A binder at this site has to deal with mixed chemistry. The target, a stress responsive alpha-beta barrel domain-containing protein from Marinomonas mediterranea, presents helices and strands on which methionine and valine lie among charged and amide side chains. Covering the nonpolar groups risks stripping water from their polar neighbours without offering new partners.

Target sequence: MLQHYVVLKYQPETPESHINEFIARMRTLEKEIEHVKYLEIGRDELKEGRSWDLILIMKFESLDSLRAYQEHPKHQDIMRFNGVYVDNIAAIDYTI

Starting minibinder, 78 residues: SRKRRSRISRARARAIARRVYREEQREVNRTGSPRRRRLLANLREDFLEVAEEQADKFASDAEAERFMRRFLLAMLDN

Here is the predicted structure of the unmutated complex.
Amino acid sequence: MLQHYVVLKYQPETPESHINEFIARMRTLEKEIEHVKYLEIGRDELKEGRSWDLILIMKFESLDSLRAYQEHPKHQDIMRFNGVYVDNIAAIDYTI
Amino acid sequence: SRKRRSRISRARARAIARRVYREEQREVNRTGSPRRRRLLANLREDFLEVAEEQADKFASDAEAERFMRRFLLAMLDN
Repeated sequence: MLQHYVVLKYQPETPESHINEFIARMRTLEKEIEHVKYLEIGRDELKEGRSWDLILIMKFESLDSLRAYQEHPKHQDIMRFNGVYVDNIAAIDYTI
Repeated sequence: SRKRRSRISRARARAIARRVYREEQREVNRTGSPRRRRLLANLREDFLEVAEEQADKFASDAEAERFMRRFLLAMLDN
């Protein structure tokens, strides 16, 4: 299994409604793309200087499955939607 | 509010985005996989369109460039 972690920091004053819509779209995406074997979405609660805003925790069967997911038109649509408010992004990927 | 000097044009935003895209393309060609090259190619027009659509949010070229670098990576690395 390939573990895929993405942490996001949103621009100041990003509407809560935007973030909620992103989460809803990601939960729909999980149901529609067979390659997504696991999706967990976490919102940060501590809100400290070092804190980020949101984490996606995902699992795929392989690197090829991750790339198929990333190339999927529905994923690209969601990334276009969400990306206009993203201030920073970090990711880590590893095999378990 | 001042209409004449606070925001970059759509054409200028697209030009900055084109430069940002080409810089990332060179990096991906040097160090990236064939799949990453394909992913970058597939998102090109959407990236340029969004950069144009967001033009009136930028007060300077530097602000636009920062957004476009973050946005391109958000599209590419999610």

Every structure described here, and every gain, loss or lack of effect, was computed rather than measured.

## Design 1: R35P

R35, in the binder's second helix, became proline. The starting design could not be placed reliably on the target, so the arginine had no assignable contacts. The change was predicted to be strongly beneficial and set the new baseline. P35 rested against target R67. Removing a positive charge near that arginine may have helped, as may proline's restricted backbone.

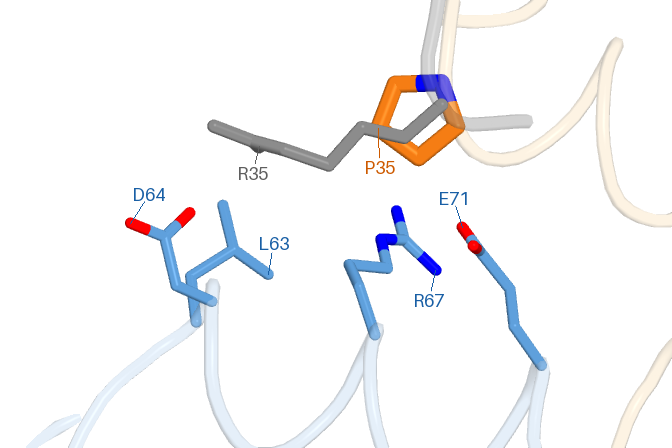
R35P with target L63, D64, R67 and E71; close-ups show the old side chain in gray, the new in orange and target residues in blue. Only one of the repeated predictions is pictured each time, with dashes for its possible hydrogen bonds; the discussion ignores those that don't recur across predictions.

## Design 2: D46F

Phenylalanine replaced D46 in binder helix 2, which formed a salt bridge with target R80 and a hydrogen bond with target Q76, but lay near the target's acidic D77. The predicted effect was neutral, and the baseline stood. F46 lay against target Q76, M79 and R80, so nonpolar contact perhaps compensated for the lost polar bonds.

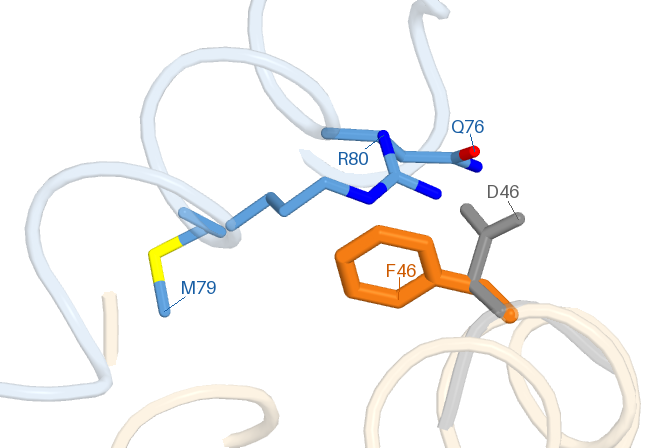
D46F with target Q76, M79 and R80, the old binder superimposed on the new pose.

## Design 3: L43M and R70N

Binder L43, in helix 2, only grazed target Q76, while R70, in helix 3, paired with target D87. With methionine and asparagine in their places, the modelled interface was about as good, and neither was kept. M43 found no consistent partner. N70 hydrogen-bonded to the backbone of target D87, suggesting that the salt bridge was replaceable.

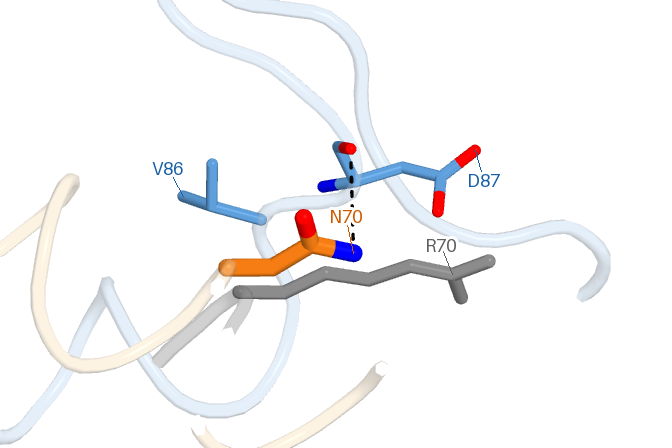
R70N beside target V86 and D87.

## Design 4: L39I and F67Y

These changes replaced binder L39, which leaned from helix 2 onto target Q70 and E71, and F67, which met target V84 from helix 3. The pair was predicted to be neutral and was not adopted. I39 kept the leucine's partners, and Y67 hydrogen-bonded to the backbone of target V84.

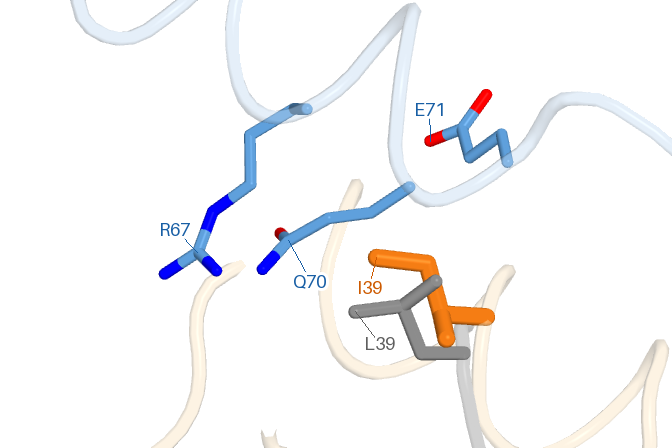
L39I among target R67, Q70 and E71.

## Design 5: L39Y and D46A

Tyrosine replaced binder L39 beside target Q70 and E71, and alanine replaced D46, the partner of target Q76 and R80. The modelled interface deteriorated sharply, and both were discarded. Y39 touched the same residues as leucine, whereas A46 had no stable contact. Lost interactions at 46, an awkwardly large ring at 39, or both could have been responsible.

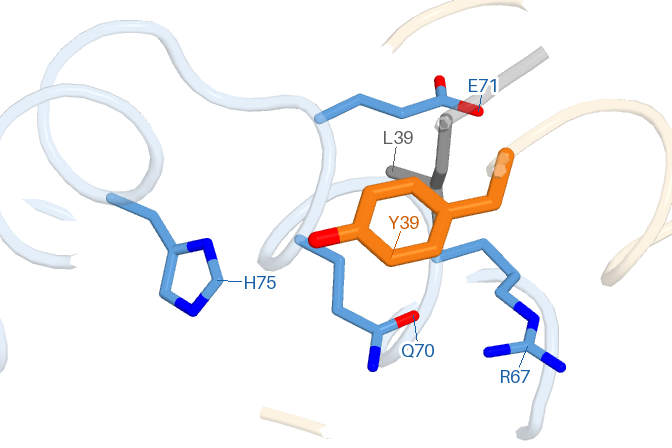
L39Y with target R67, Q70, E71 and H75.

## Design 6: L39F and K57R

Binder L39, against target Q70 and E71, became phenylalanine, and K57, a helix 2 residue then without a regular partner, became arginine. This was expected to reduce affinity, so the baseline remained. R57 hydrogen-bonded to target Q11 and the V84 backbone, but F39 met target E71 and Q76, and binder P35 lost contact with target R67. The ring may have disturbed local packing, although its effect was not isolated.

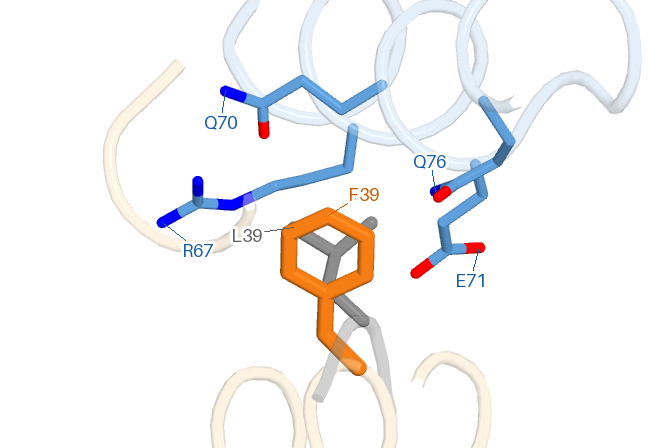
L39F with target R67, Q70, E71 and Q76.

## Design 7: N78A

The binder's terminal N78, which touched target M79 and hydrogen-bonded through its backbone to target H4, became alanine. The change was predicted to be neutral and was set aside. A78 preserved both contacts, implying that the side-chain amide contributed little.

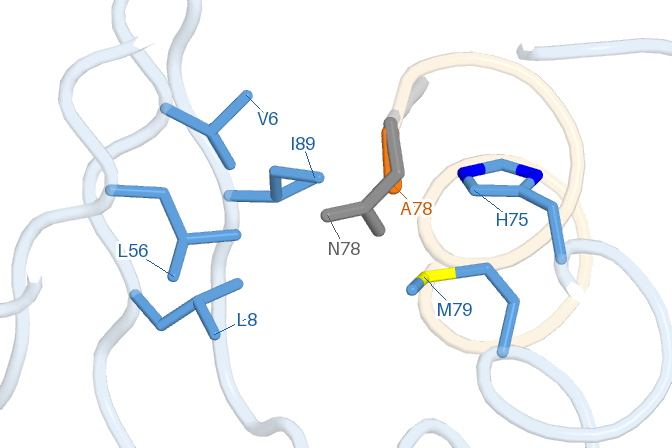
N78A amid target V6, L8, L56, H75, M79 and I89.

## Design 8: L43V

Binder L43, at the edge of contact with target Q76, was shortened to valine. Affinity was expected to stay about the same, and leucine remained. V43 also just brushed that glutamine, consistent with a peripheral position.

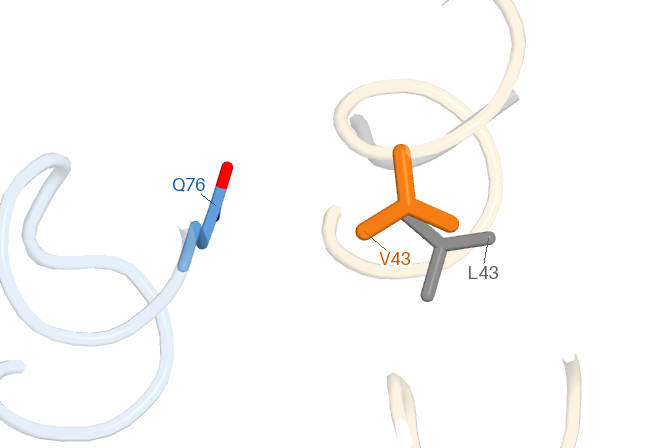
L43V near target Q76.

## Design 9: R38K and D46E

Both changes preserved charge in binder helix 2, where R38 formed a salt bridge with target E71 and D46 another with target R80. Together they were predicted to be severely deleterious and were dropped. No reliable binding arrangement emerged, leaving no contacts to interpret. Side-chain reach and shape apparently mattered beyond charge, though neither change could be blamed alone.

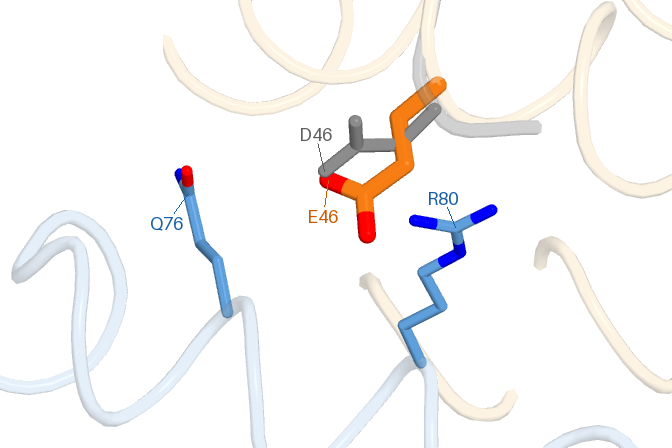
D46E with target Q76 and R80.

## Design 10: R70V

Valine replaced binder R70, which lay against target D87 and paired with its charge. The modelled interface improved greatly, and R70V joined R35P in the baseline. V70 contacted target V86 and D87, while binder R66 took over the salt bridge and also hydrogen-bonded to the D87 backbone. A compact nonpolar side chain probably suited the neighbouring target valine while leaving room for R66 to reach the acid.

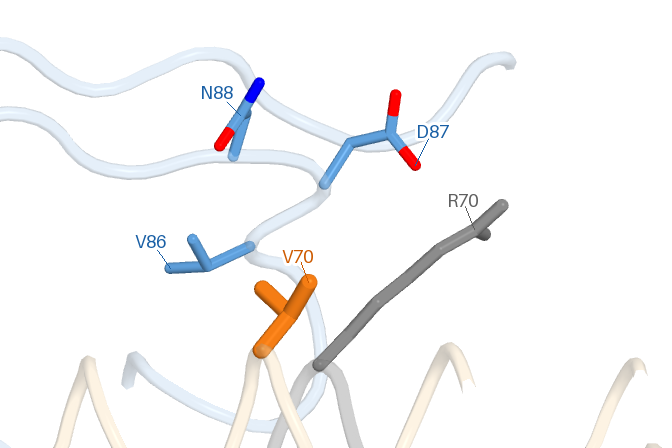
R70V against target V86, D87 and N88.

## Design 11: N42Q

In binder helix 2, N42, which scarcely reached target Q76, was lengthened to glutamine. The prediction was neutral, and the baseline held. Q42 hydrogen-bonded to target Q76, and binder L43 settled against the same residue. The new bond may merely have replaced one with water.

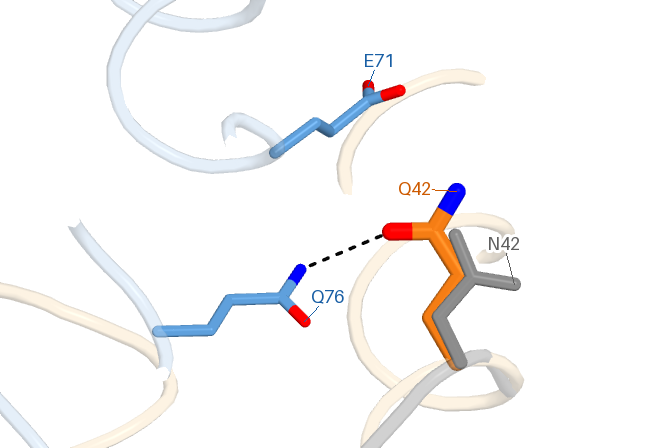
N42Q with target E71 and Q76.

## Design 12: N78A

Alanine again replaced binder N78, which in this baseline touched target M79 and bonded through its backbone to target Q70. The modelled interface neither improved nor deteriorated appreciably, so asparagine stayed. A78 still met target M79, while its backbone bond moved to target H4, apparently an even exchange.

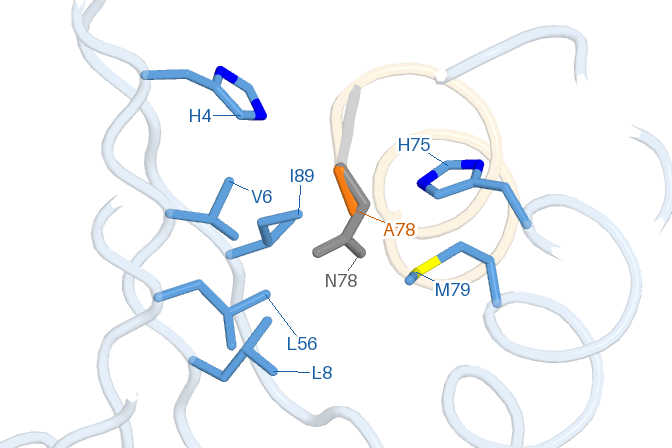
N78A with target H4, V6, L8, L56, H75, M79 and I89.

## Design 13: D46E

Binder D46, salt-bridged to target R80, became glutamate, this time alone. The change was expected to reduce affinity and was rejected. E46 kept the bridge but came close to target D77. The longer side chain may have placed its charge less favorably between the target's base and acid.

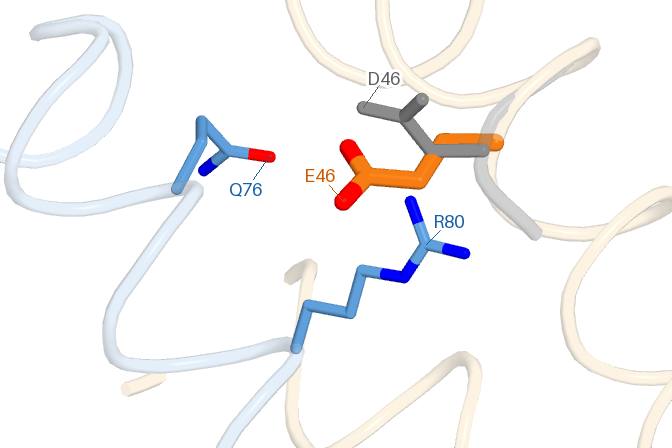
D46E alongside target Q76 and R80.

## Design 14: A74N and N78A

Binder A74, on helix 3 against target V86, became asparagine, while N78, in contact with target Q70 and M79, became alanine. The combination was expected to enhance affinity, and both entered the baseline. N74 hydrogen-bonded to the backbone of target M79, the A78 backbone bonded to target Q70 and H75, and binder M75 gained packing against target Q76, M79 and R80. Because N78A alone had been neutral, the gain probably came from N74 satisfying a backbone polar group, possibly helped by the smaller terminus.

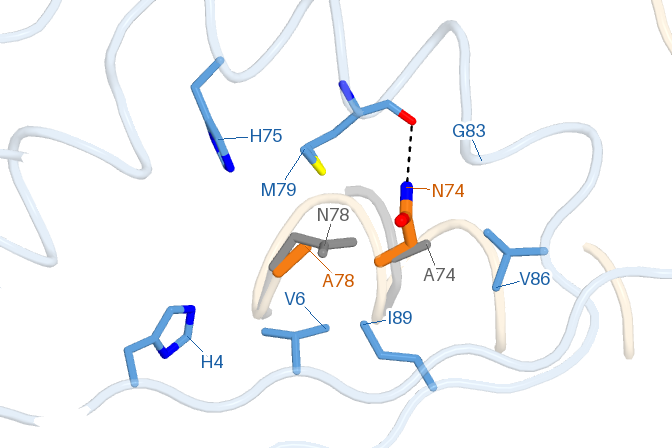
A74N and N78A with target H4, V6, H75, M79, G83, V86 and I89.

## Design 15: A78G

Glycine replaced binder A78, which touched target M79 and made backbone bonds to target Q70 and H75. The effect was predicted to be neutral, and alanine was retained. G78 lost the packing but bonded to target H4 and Q70, again suggesting that this position worked mainly through its backbone.

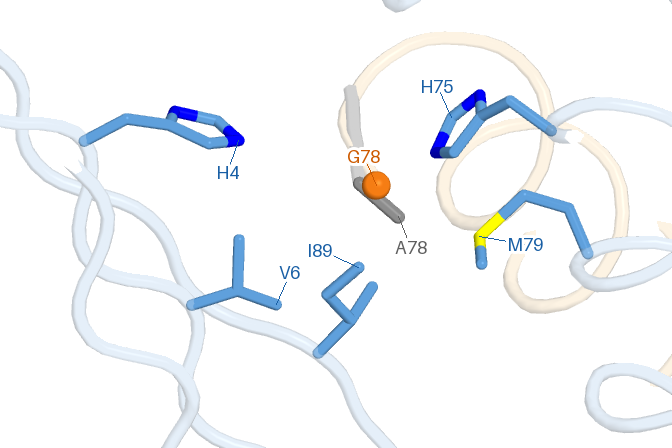
A78G with target H4, V6, H75, M79 and I89.

## Design 16: N42Q and D46T

Binder N42, now without a lasting contact, became glutamine, and D46, still paired with target R80, became threonine. Expected affinity changed little, and neither was carried forward. Q42 hydrogen-bonded to target Q76, and T46 lay against target R80. These contacts may have offset the lost salt bridge.

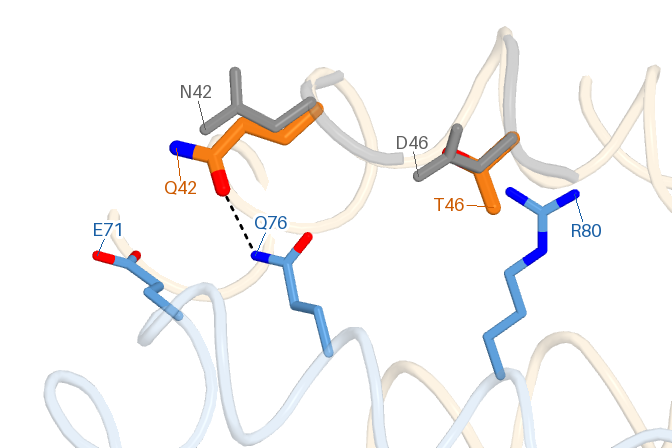
N42Q and D46T with target E71, Q76 and R80.

## Design 17: F67Y

Binder F67, resting on target V84, became tyrosine. This was predicted to be neutral, leaving the baseline intact. Y67 kept the contact and added a hydrogen bond to that valine's backbone, but binder Q54 and M75 lost packing on target V84 and Q76, respectively, perhaps cancelling any benefit.

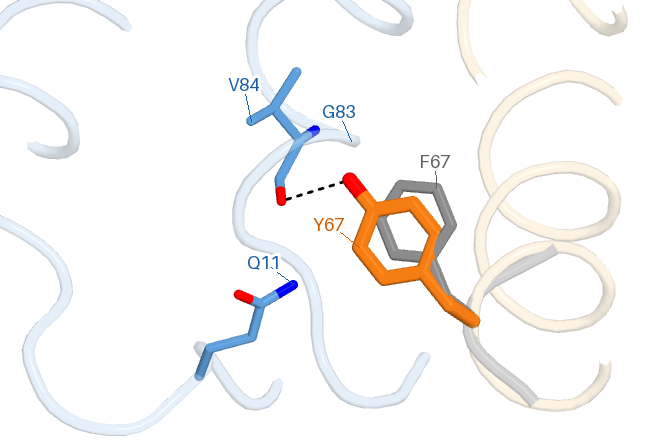
F67Y near target Q11, G83 and V84.

## What the predictions favored

Design 14 was the best overall, carrying R35P, R70V, A74N and N78A. Its modelled interface was confidently placed and greatly improved over the start.

Final sequence: SRKRRSRISRARARAIARRVYREEQREVNRTGSPPRRRLLANLREDFLEVAEEQADKFASDAEAERFMRVFLLNMLDA

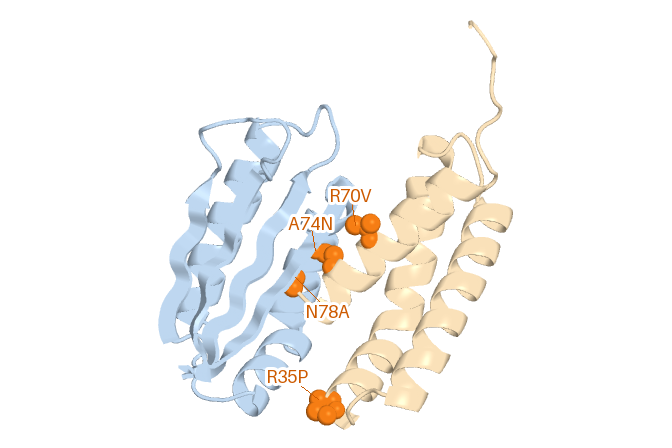
The final complex, with the target pale blue, the binder pale orange and side chains that differ from the start as orange spheres.

Along binder helix 2, the predictions favored proline over arginine at 35, beside target R67, and retained complementary charges: R38 faced target E71, while D46, E49 and E53 gathered around target R80. Position 39 accommodated an aliphatic side chain, and K57 reached target Q11 and the V84 backbone.

Along helix 3, they favored compact, nonpolar valine at 70 against target V86, with R66 pairing with target D87, and an amide at 74 for the target M79 backbone. Binder F67 and F71 covered target V84, and M75 lay over target M79, although 71 and 75 were never varied. The terminal residue appeared to need little beyond its backbone.

The predictions argued against glutamate at binder position 46 and, with less certainty because the changes came in pairs, against alanine there, lysine at 38 and aromatic rings at 39. Extra hydrogen bonds from positions 42 and 67 brought no clear predicted advantage.